# Fitting a helical minibinder to ribosome-binding factor A

A histidine juts from a helix of ribosome-binding factor A, offering a ring that can both stack and hydrogen bond. Nearby lie a hydrophobic strand and a pair of arginines. The target comes from Alphaproteobacteria, and the binder is a 91-residue helical miniprotein.

Target sequence: MRVCLSPRCLKVGEEIKRSLATLLQEPSAIDPMLEGVSLTITETQMSTDVKTARIFLLPLAGKNKGQIIHHLNENKSKIRKLLAKKVYLKHIPQLIFVLDDRFHKNDRINSILKQDTPNSSSNSPINKSDE

Starting binder: SHMARSLIRAMRRLMREFERTLREYKKVGGDISDMRRIYNRYRRAILKIIKEIKKDPEDEEILNEGFDLYSELLQTYLKLEDDYEEYKDAQ

The two are predicted to dock like this:
């Protein structure tokens, strides 16, 4: 997905972020399995065709993160319908909920991928494009 | 439980196979729509394993490990898809 960085896309992303933050204050209203969950939306990214939004989340508690993301994505259509009632947008994008773990989870996968090519093609500590 | 641990090991094997499969697919310049098809096949297999773990709720920690692995599958796919799109755009 290419991220749209236009001023219009940034405004739409912020509107979605704000409205979702309100909806997710009590996530048990979305799914009872989310009872007692507290989470923060850290970023929204719009696709260039404005049809998809990636919603980056940081759960306050460090456990059950995968379950939280799963239940949010299982309810993405319901959340999108609720979002449509709160925002004035011509088209509401499809939602993808993603854990905000930009500091360390991808390092393990990158380490596995780099096992086969440890040579000079990667001089930086982390190389996001090593194929 | 012994069963739940065996299921986690199977899931970790599927994760390794998925990463290897997508890495090889990118090397041969495959179509991006096939990457999504491959992801969905592994996603469904991993979800079936999680459902089996849920049948025996002996250890909530094992189930949470299963869902963490499932979340990693999505993140791995999104990163590899974005990297491949960027590579193709540079061509």
């Amino acid at each position: 997905m290419r991220v749209c960085l236009s001023p219009r896309c940034l405004k739409v992303g912020e509107e979605i972020k704000r409205s979702l933050a309100t909806l997710l204050q009590e996530p048990s209203a979305i799914d009872p399995m989310l009872e007692g969950v507290s989470l923060t939306i850290t970023e929204t990214q719009m696709s260039t065709d404005v049809k998809t939004a990636r919603i980056f989340l940081l759960p306050l508690a460090g456990k059950n993160k995968g379950q939280i993301i799963h239940h949010l994505n299982e309810n993405k259509s319901k959340i999108r319908k609720l979002l449509a009632k709160k925002v004035y947008l011509k088209h509401i994008p499809q939602l993808i909920f993603v854990l905000d773990d930009r500091f360390h989870k991808n390092d393990r996968i990158n380490s596995i991928l780099k096992q086969d090519t440890p040579n000079s093609s990667s001089n930086s500590p982390i190389n996001k494009s090593d194929e | 439980s012994h069963m739940a641990r065996s299921l986690i090991r199977a899931m970790r094997r599927l994760m390794r196979e998925f990463e290897r499969t997508l890495r090889e697919y990118k090397k041969v310049g495959g179509d991006i729509s096939d990457m999504r098809r491959i992801y969905n096949r592994y996603r469904r297999a991993i979800l079936k394993i999680i459902k089996e773990i849920k049948k025996d709720p002996e250890d909530e920690e094992i189930l949470n490990e299963g869902f963490d692995l499932y979340s990693e599958l999505l993140q791995t796919y999104l990163k590899l898809e974005d990297d491949y799109e960027e590579y193709k755009d540079a061509q």

The structures here are computed, and every shift in binding is a prediction rather than a measurement.

The binder initially engages through its third helix, with F67 and Y70 against the target's histidine, H70, and L78 and D82 against target R54. Each step mutates the reference, meaning the best design so far, and is compared with it. Mutations always belong to the binder.

## The target's strands

Do N64A, L78F and E86D improve recognition of the target? Result: no, predicted recognition worsens sharply.

Binder N64 had touched the target's own N64, and L78 had rested on target R54, while E86 had no regular partner. The variant has no reliable pose. Phenylalanine may crowd R54, but any of the mutations could contribute.

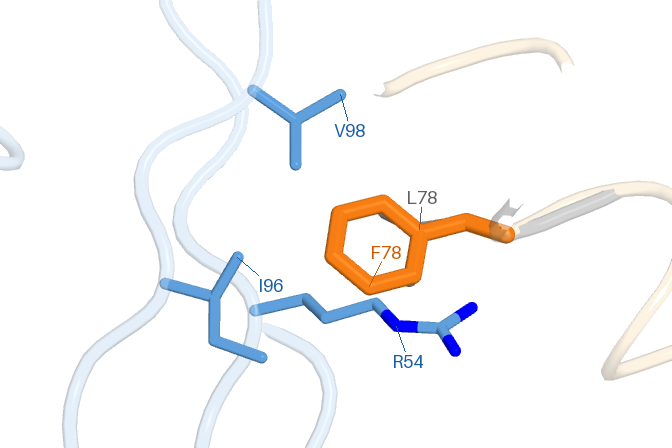
L78F beside target R54, I96 and V98, with the old side chain gray, the new one orange and target residues blue. Each close-up shows one of several predicted models, with close polar atoms joined by dashes; the text goes by what most predictions agree on, which may be fewer bonds.

Do E19Q and L78M leave binding better or worse? Result: much worse, by prediction.

E19, on the first helix, has no lasting target contact, so suspicion falls on position 78. Flexible methionine may fit against target R54 less snugly than branched leucine, though no dependable pose emerges to check.

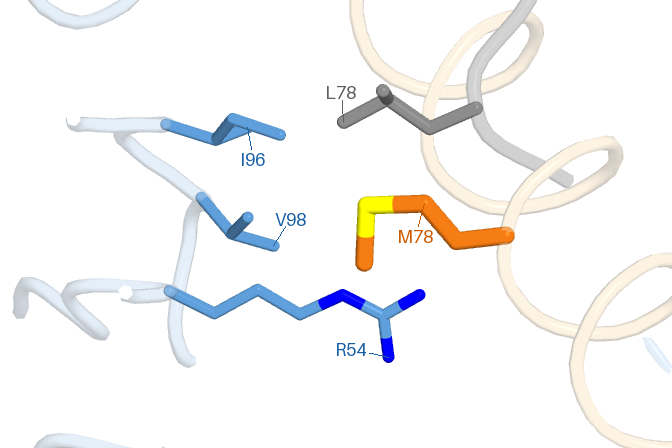
L78M with target R54, I96 and V98.

What do L78E and E85I do to binding? Result: predicted binding becomes far weaker.

Glutamate might seem a natural partner for target R54, but it replaces a hydrophobic contact. Isoleucine, meanwhile, cannot make E85's side-chain hydrogen bond to the backbone of target M1. The model finds no convincing placement.

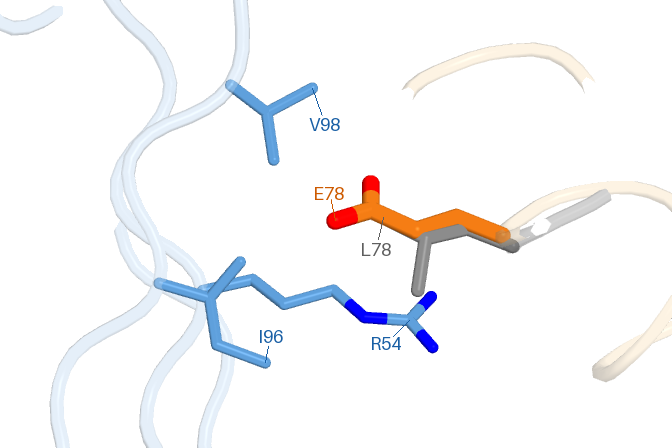
L78E near target R54, I96 and V98.

Is there a binding penalty for R23K, Q75K and E81K? Result: yes, a heavy predicted penalty.

Q75 had hydrogen bonded to the backbone of target L99, E81 had grazed target M1 and R54, and R23 had no consistent contact. The pose becomes uncertain, perhaps because K81 brings positive charge near R54. The starting design remains the reference.

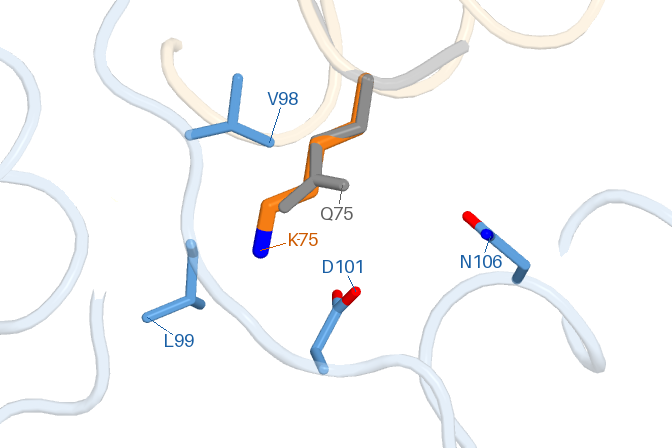
Q75K among target V98, L99, D101 and N106.

## The histidine and its surroundings

Do M11L, E52L and Y70E improve recognition? Result: yes, predicted recognition improves.

Y70 only leaned on target H70; E70 keeps that contact and adds a hydrogen bond, as a carboxylate can with histidine. The binder shifts, gaining a salt bridge from R43 to target E74 and losing Q75's bond to target L99. Positions 11 and 52 make no regular contact, so Y70E is the likeliest contributor, though it is not tested alone. All three enter the reference.

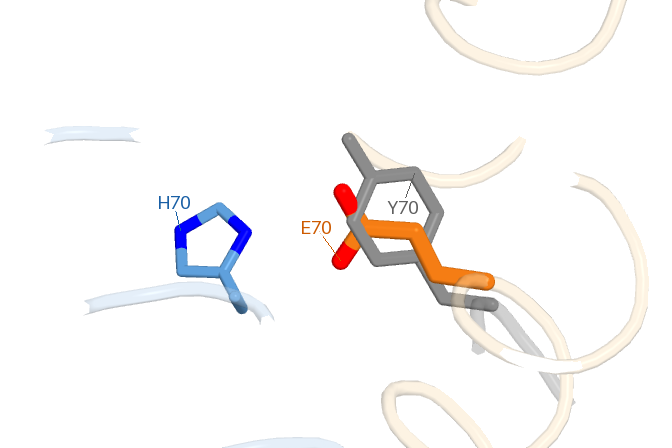
Y70E next to target H70.

Is binding better or worse with L14F, I49P and E72A? Result: worse, in the model.

None of these positions holds the target before or after, yet the pose moves. Q75 regains its bond to target L99, while the salt bridges from R43 to target E74 and E81 to target R54 vanish. Proline may distort the second helix.

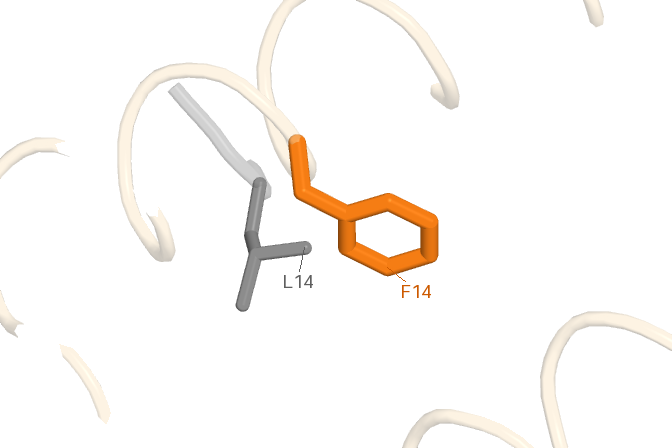
L14F, with no target residue close enough to draw.

What consequence does R43F have? Result: computed binding becomes much weaker.

This lone mutation on the second helix removes the charge that paired with target E74. Phenylalanine cannot replace that salt bridge, which probably explains why the binder no longer docks reliably.

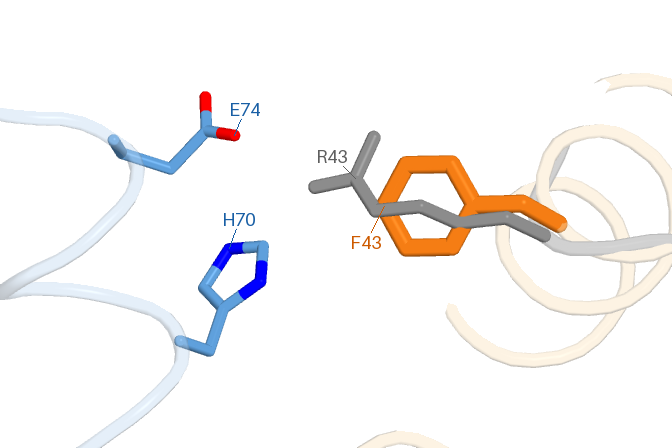
R43F by target H70 and E74.

Any penalty from L47R? Result: yes, a large one is predicted.

L47, one turn from R43, lies against target H70. Arginine could in principle reach target E74, but no trustworthy pose appears. The spot seems to suit a compact hydrophobic side chain better than a long, charged one.

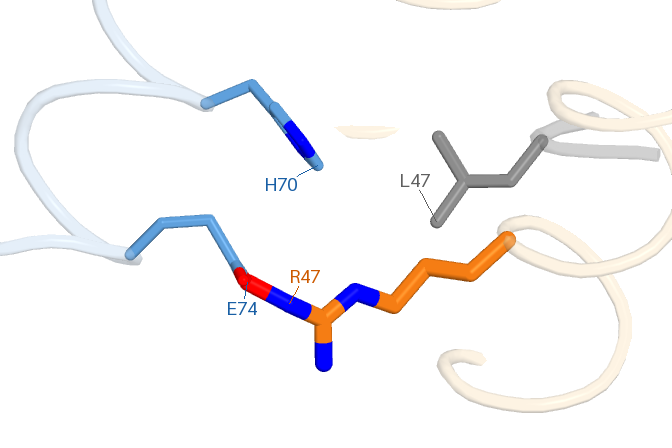
L47R facing target H70 and E74.

## Along the third helix

Do R41K, E65H and E81F improve recognition? Result: no, modelled recognition falls steeply.

Of the three, only E81 had a steady partner, target R54. Losing that salt bridge is the simplest explanation for the unsettled pose, though the other mutations may contribute.

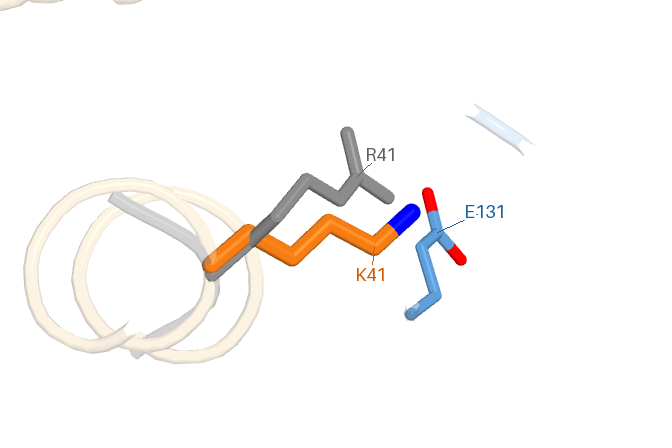
R41K with target E131.

Does K79R leave binding better or worse? Result: better, as predicted by the model.

K79 had no stable contact, whereas arginine keeps the charge and just brushes target N123 as the pose shifts. So faint a contact does not really explain the gain. R79 joins the reference.

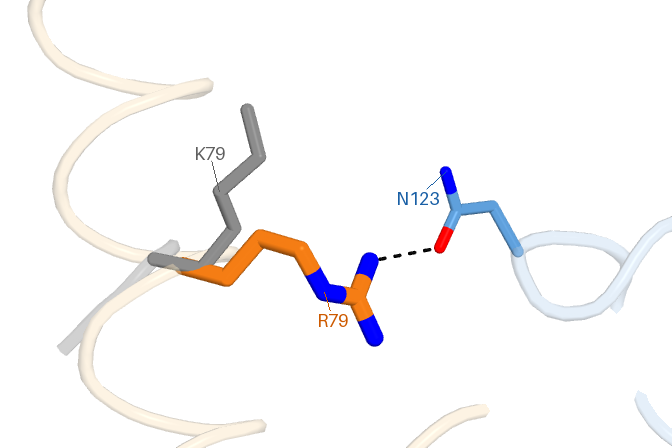
K79R near target N123.

How do R9Q, R43W and F67N affect binding? Result: it is expected to be far weaker.

R9 had no regular contact, but tryptophan removes R43's salt bridge to target E74, and asparagine replaces the ring covering target G66, Q67 and H70. Either loss could account for the lack of a credible pose.

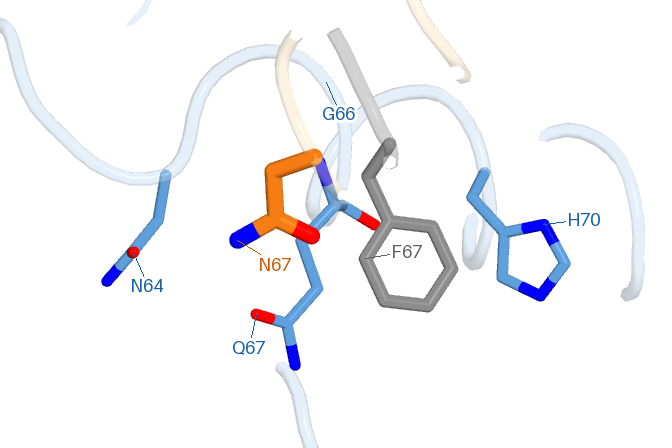
F67N opposite target N64, G66, Q67 and H70.

Do N64S, F67W and D89E carry a penalty? Result: yes, a severe predicted penalty.

S64 still hydrogen bonds to target N64, W67 covers the same target residues as F67, and E89 keeps the salt bridge to target R2 while also resting against it. These contacts do not explain the drop. The binder does adopt a different pose, possibly to accommodate the larger ring.

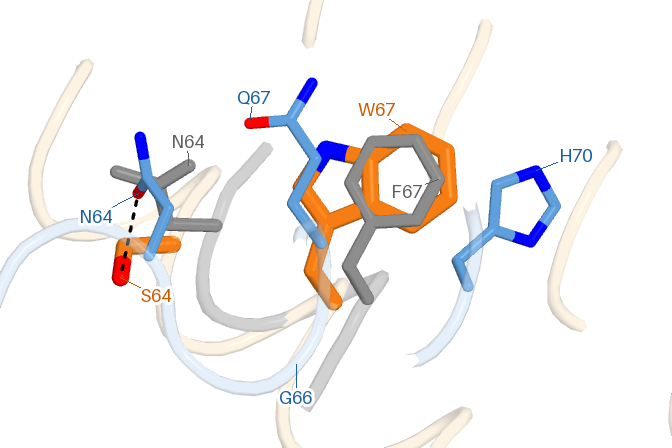
F67W and N64S with target N64, G66, Q67 and H70.

## The strands and the target's N-terminus

Do L74F, L78E and E85Y improve recognition? Result: no, predicted recognition is far poorer.

The leucines had nestled against target I96 and R54, and E85 had bonded to the backbone of target M1. With all three changed, no clear pose survives. Added bulk and a charge in the hydrophobic patch are both plausible causes.

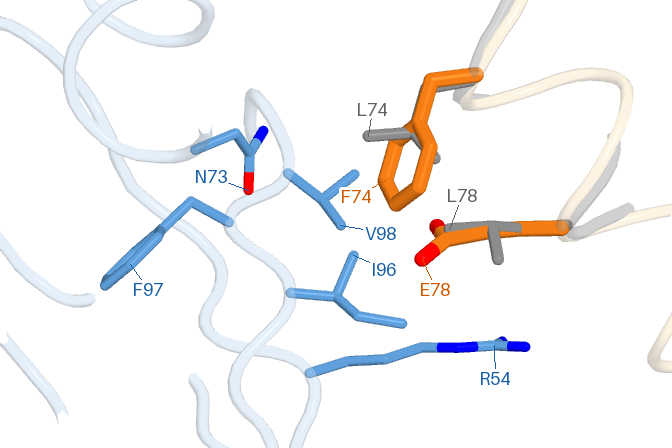
L78E and L74F against target R54, N73, I96, F97 and V98.

Is binding better or worse with R12T, D82A and E85M? Result: much worse, by prediction.

R12 had no steady contact, but D82 and E85 both hydrogen bonded to the backbone of target M1, and D82 also paired with target R54. Nonpolar replacements can do neither job, which may be why placement becomes uncertain.

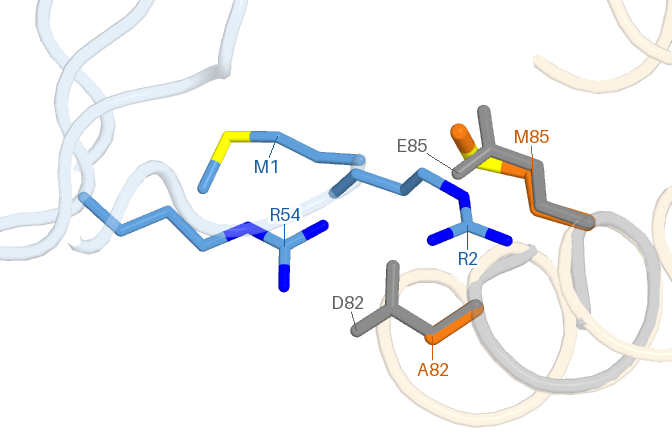
D82A and E85M beside target M1, R2 and R54.

What do Q75N and K88Y do to binding? Result: predicted binding becomes weaker.

Q75 merely rested on target V98. The shorter N75 hydrogen bonds to the target's L99 backbone and D101, and L78 reaches target V98 in a shifted pose. Position 88 has no steady contact either way. The new contacts look favorable and leave the decline unexplained.

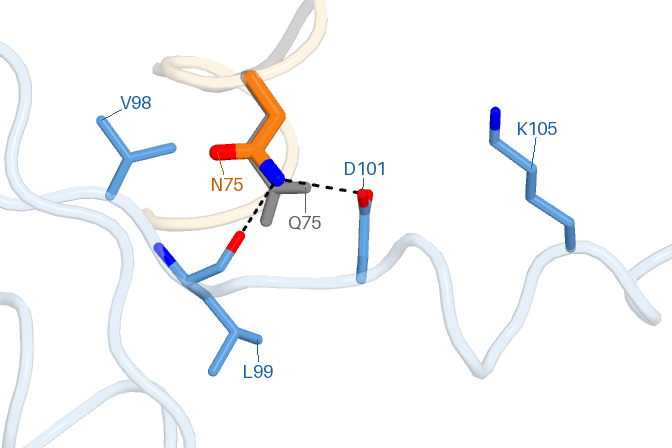
Q75N with target V98, L99, D101 and K105.

Any penalty from R9D, M15L and E85A? Result: yes, the computed penalty is large.

Alanine strips away the carboxylate with which E85 held target M1, and the pose becomes unreliable. R9 and M15 had no lasting target contacts, though changing them could affect the binder's fold.

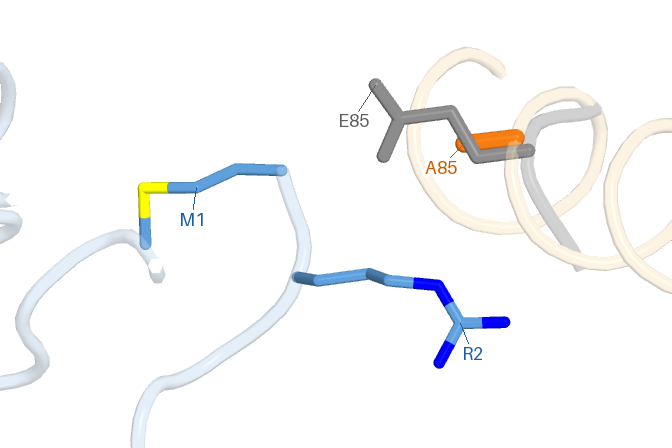
E85A near target M1 and R2.

Do S71A and Q75N improve recognition? Result: yes, predicted recognition improves.

S71 only skimmed target G66, I69 and L99; alanine, small and nonpolar, settles against L99. As the pose shifts, N75 again bonds to the target's L99 backbone and D101, and L78 gains target V98. Since Q75N lost ground alongside K88Y, its companion mutation matters: A71 may help, Y88 may hurt, or both. S71A and Q75N enter the reference.

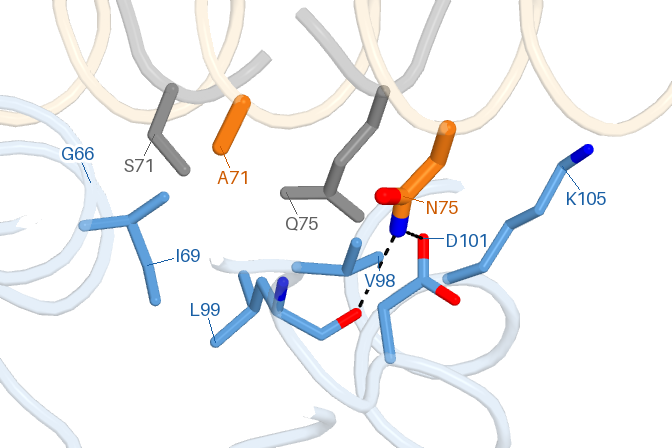
Q75N and S71A among target G66, I69, V98, L99, D101 and K105.

Do L63P and D82Y leave binding better or worse? Result: far worse, in the model.

L63 only grazed target Q67, but proline can disrupt a helix. Tyrosine removes the charge of D82, which engaged target R54 and the M1 backbone. Either could explain the absence of a dependable pose.

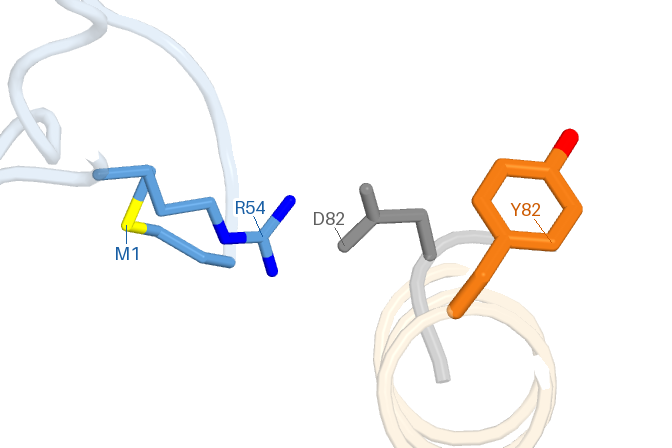
D82Y beside target M1 and R54.

What consequence does E81R have? Result: predicted binding becomes much weaker.

E81 had formed a salt bridge with target R54. This single mutation reverses the charge, probably turning attraction into repulsion, and the binder finds no secure placement.

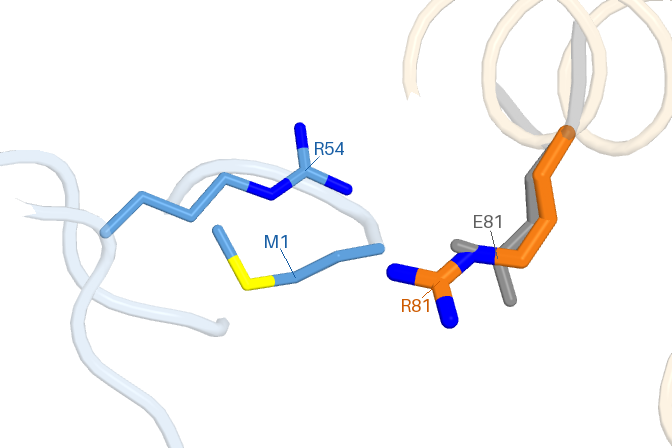
E81R with target M1 and R54.

## What this target wants

The best design carries M11L, E52L, Y70E, S71A, Q75N and K79R. It is predicted to bind far better than the starting design, with a confidently modelled interface.

Final binder: SHMARSLIRALRRLMREFERTLREYKKVGGDISDMRRIYNRYRRAILKIIKLIKKDPEDEEILNEGFDLEAELLNTYLRLEDDYEEYKDAQ

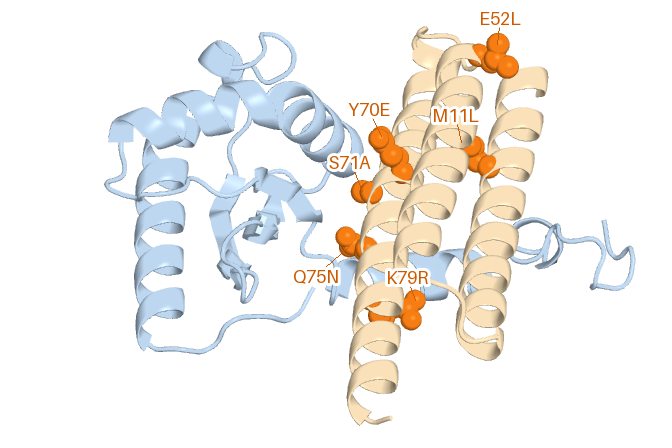
The final complex, with the target pale blue, the binder pale orange and side chains that differ from the start as orange spheres.

Around target H70, the predictions favor hydrophobic L47 and aromatic F67, with E70 as a hydrogen bond partner and positive R43 facing target E74. Polar N64 and D68 bond to the target's N64, Q67 and G66 backbone.

Along the strands, they favor small A71 against target L99, leucines at 74 and 78 against target I96, R54 and V98, and the short amide N75, paired with A71, for the target's L99 backbone and D101. Arginine is preferred to lysine at 79, for unclear reasons.

Toward target R54, M1 and R2, they favor acidic side chains at 81, 82, 85 and 89.

The clearest things to avoid, each tested alone, are phenylalanine at 43 and arginine at 47 or 81. The predictions also disfavor replacing F67, L78, D82 or E85, and placing proline in a helix, although those changes always came with others.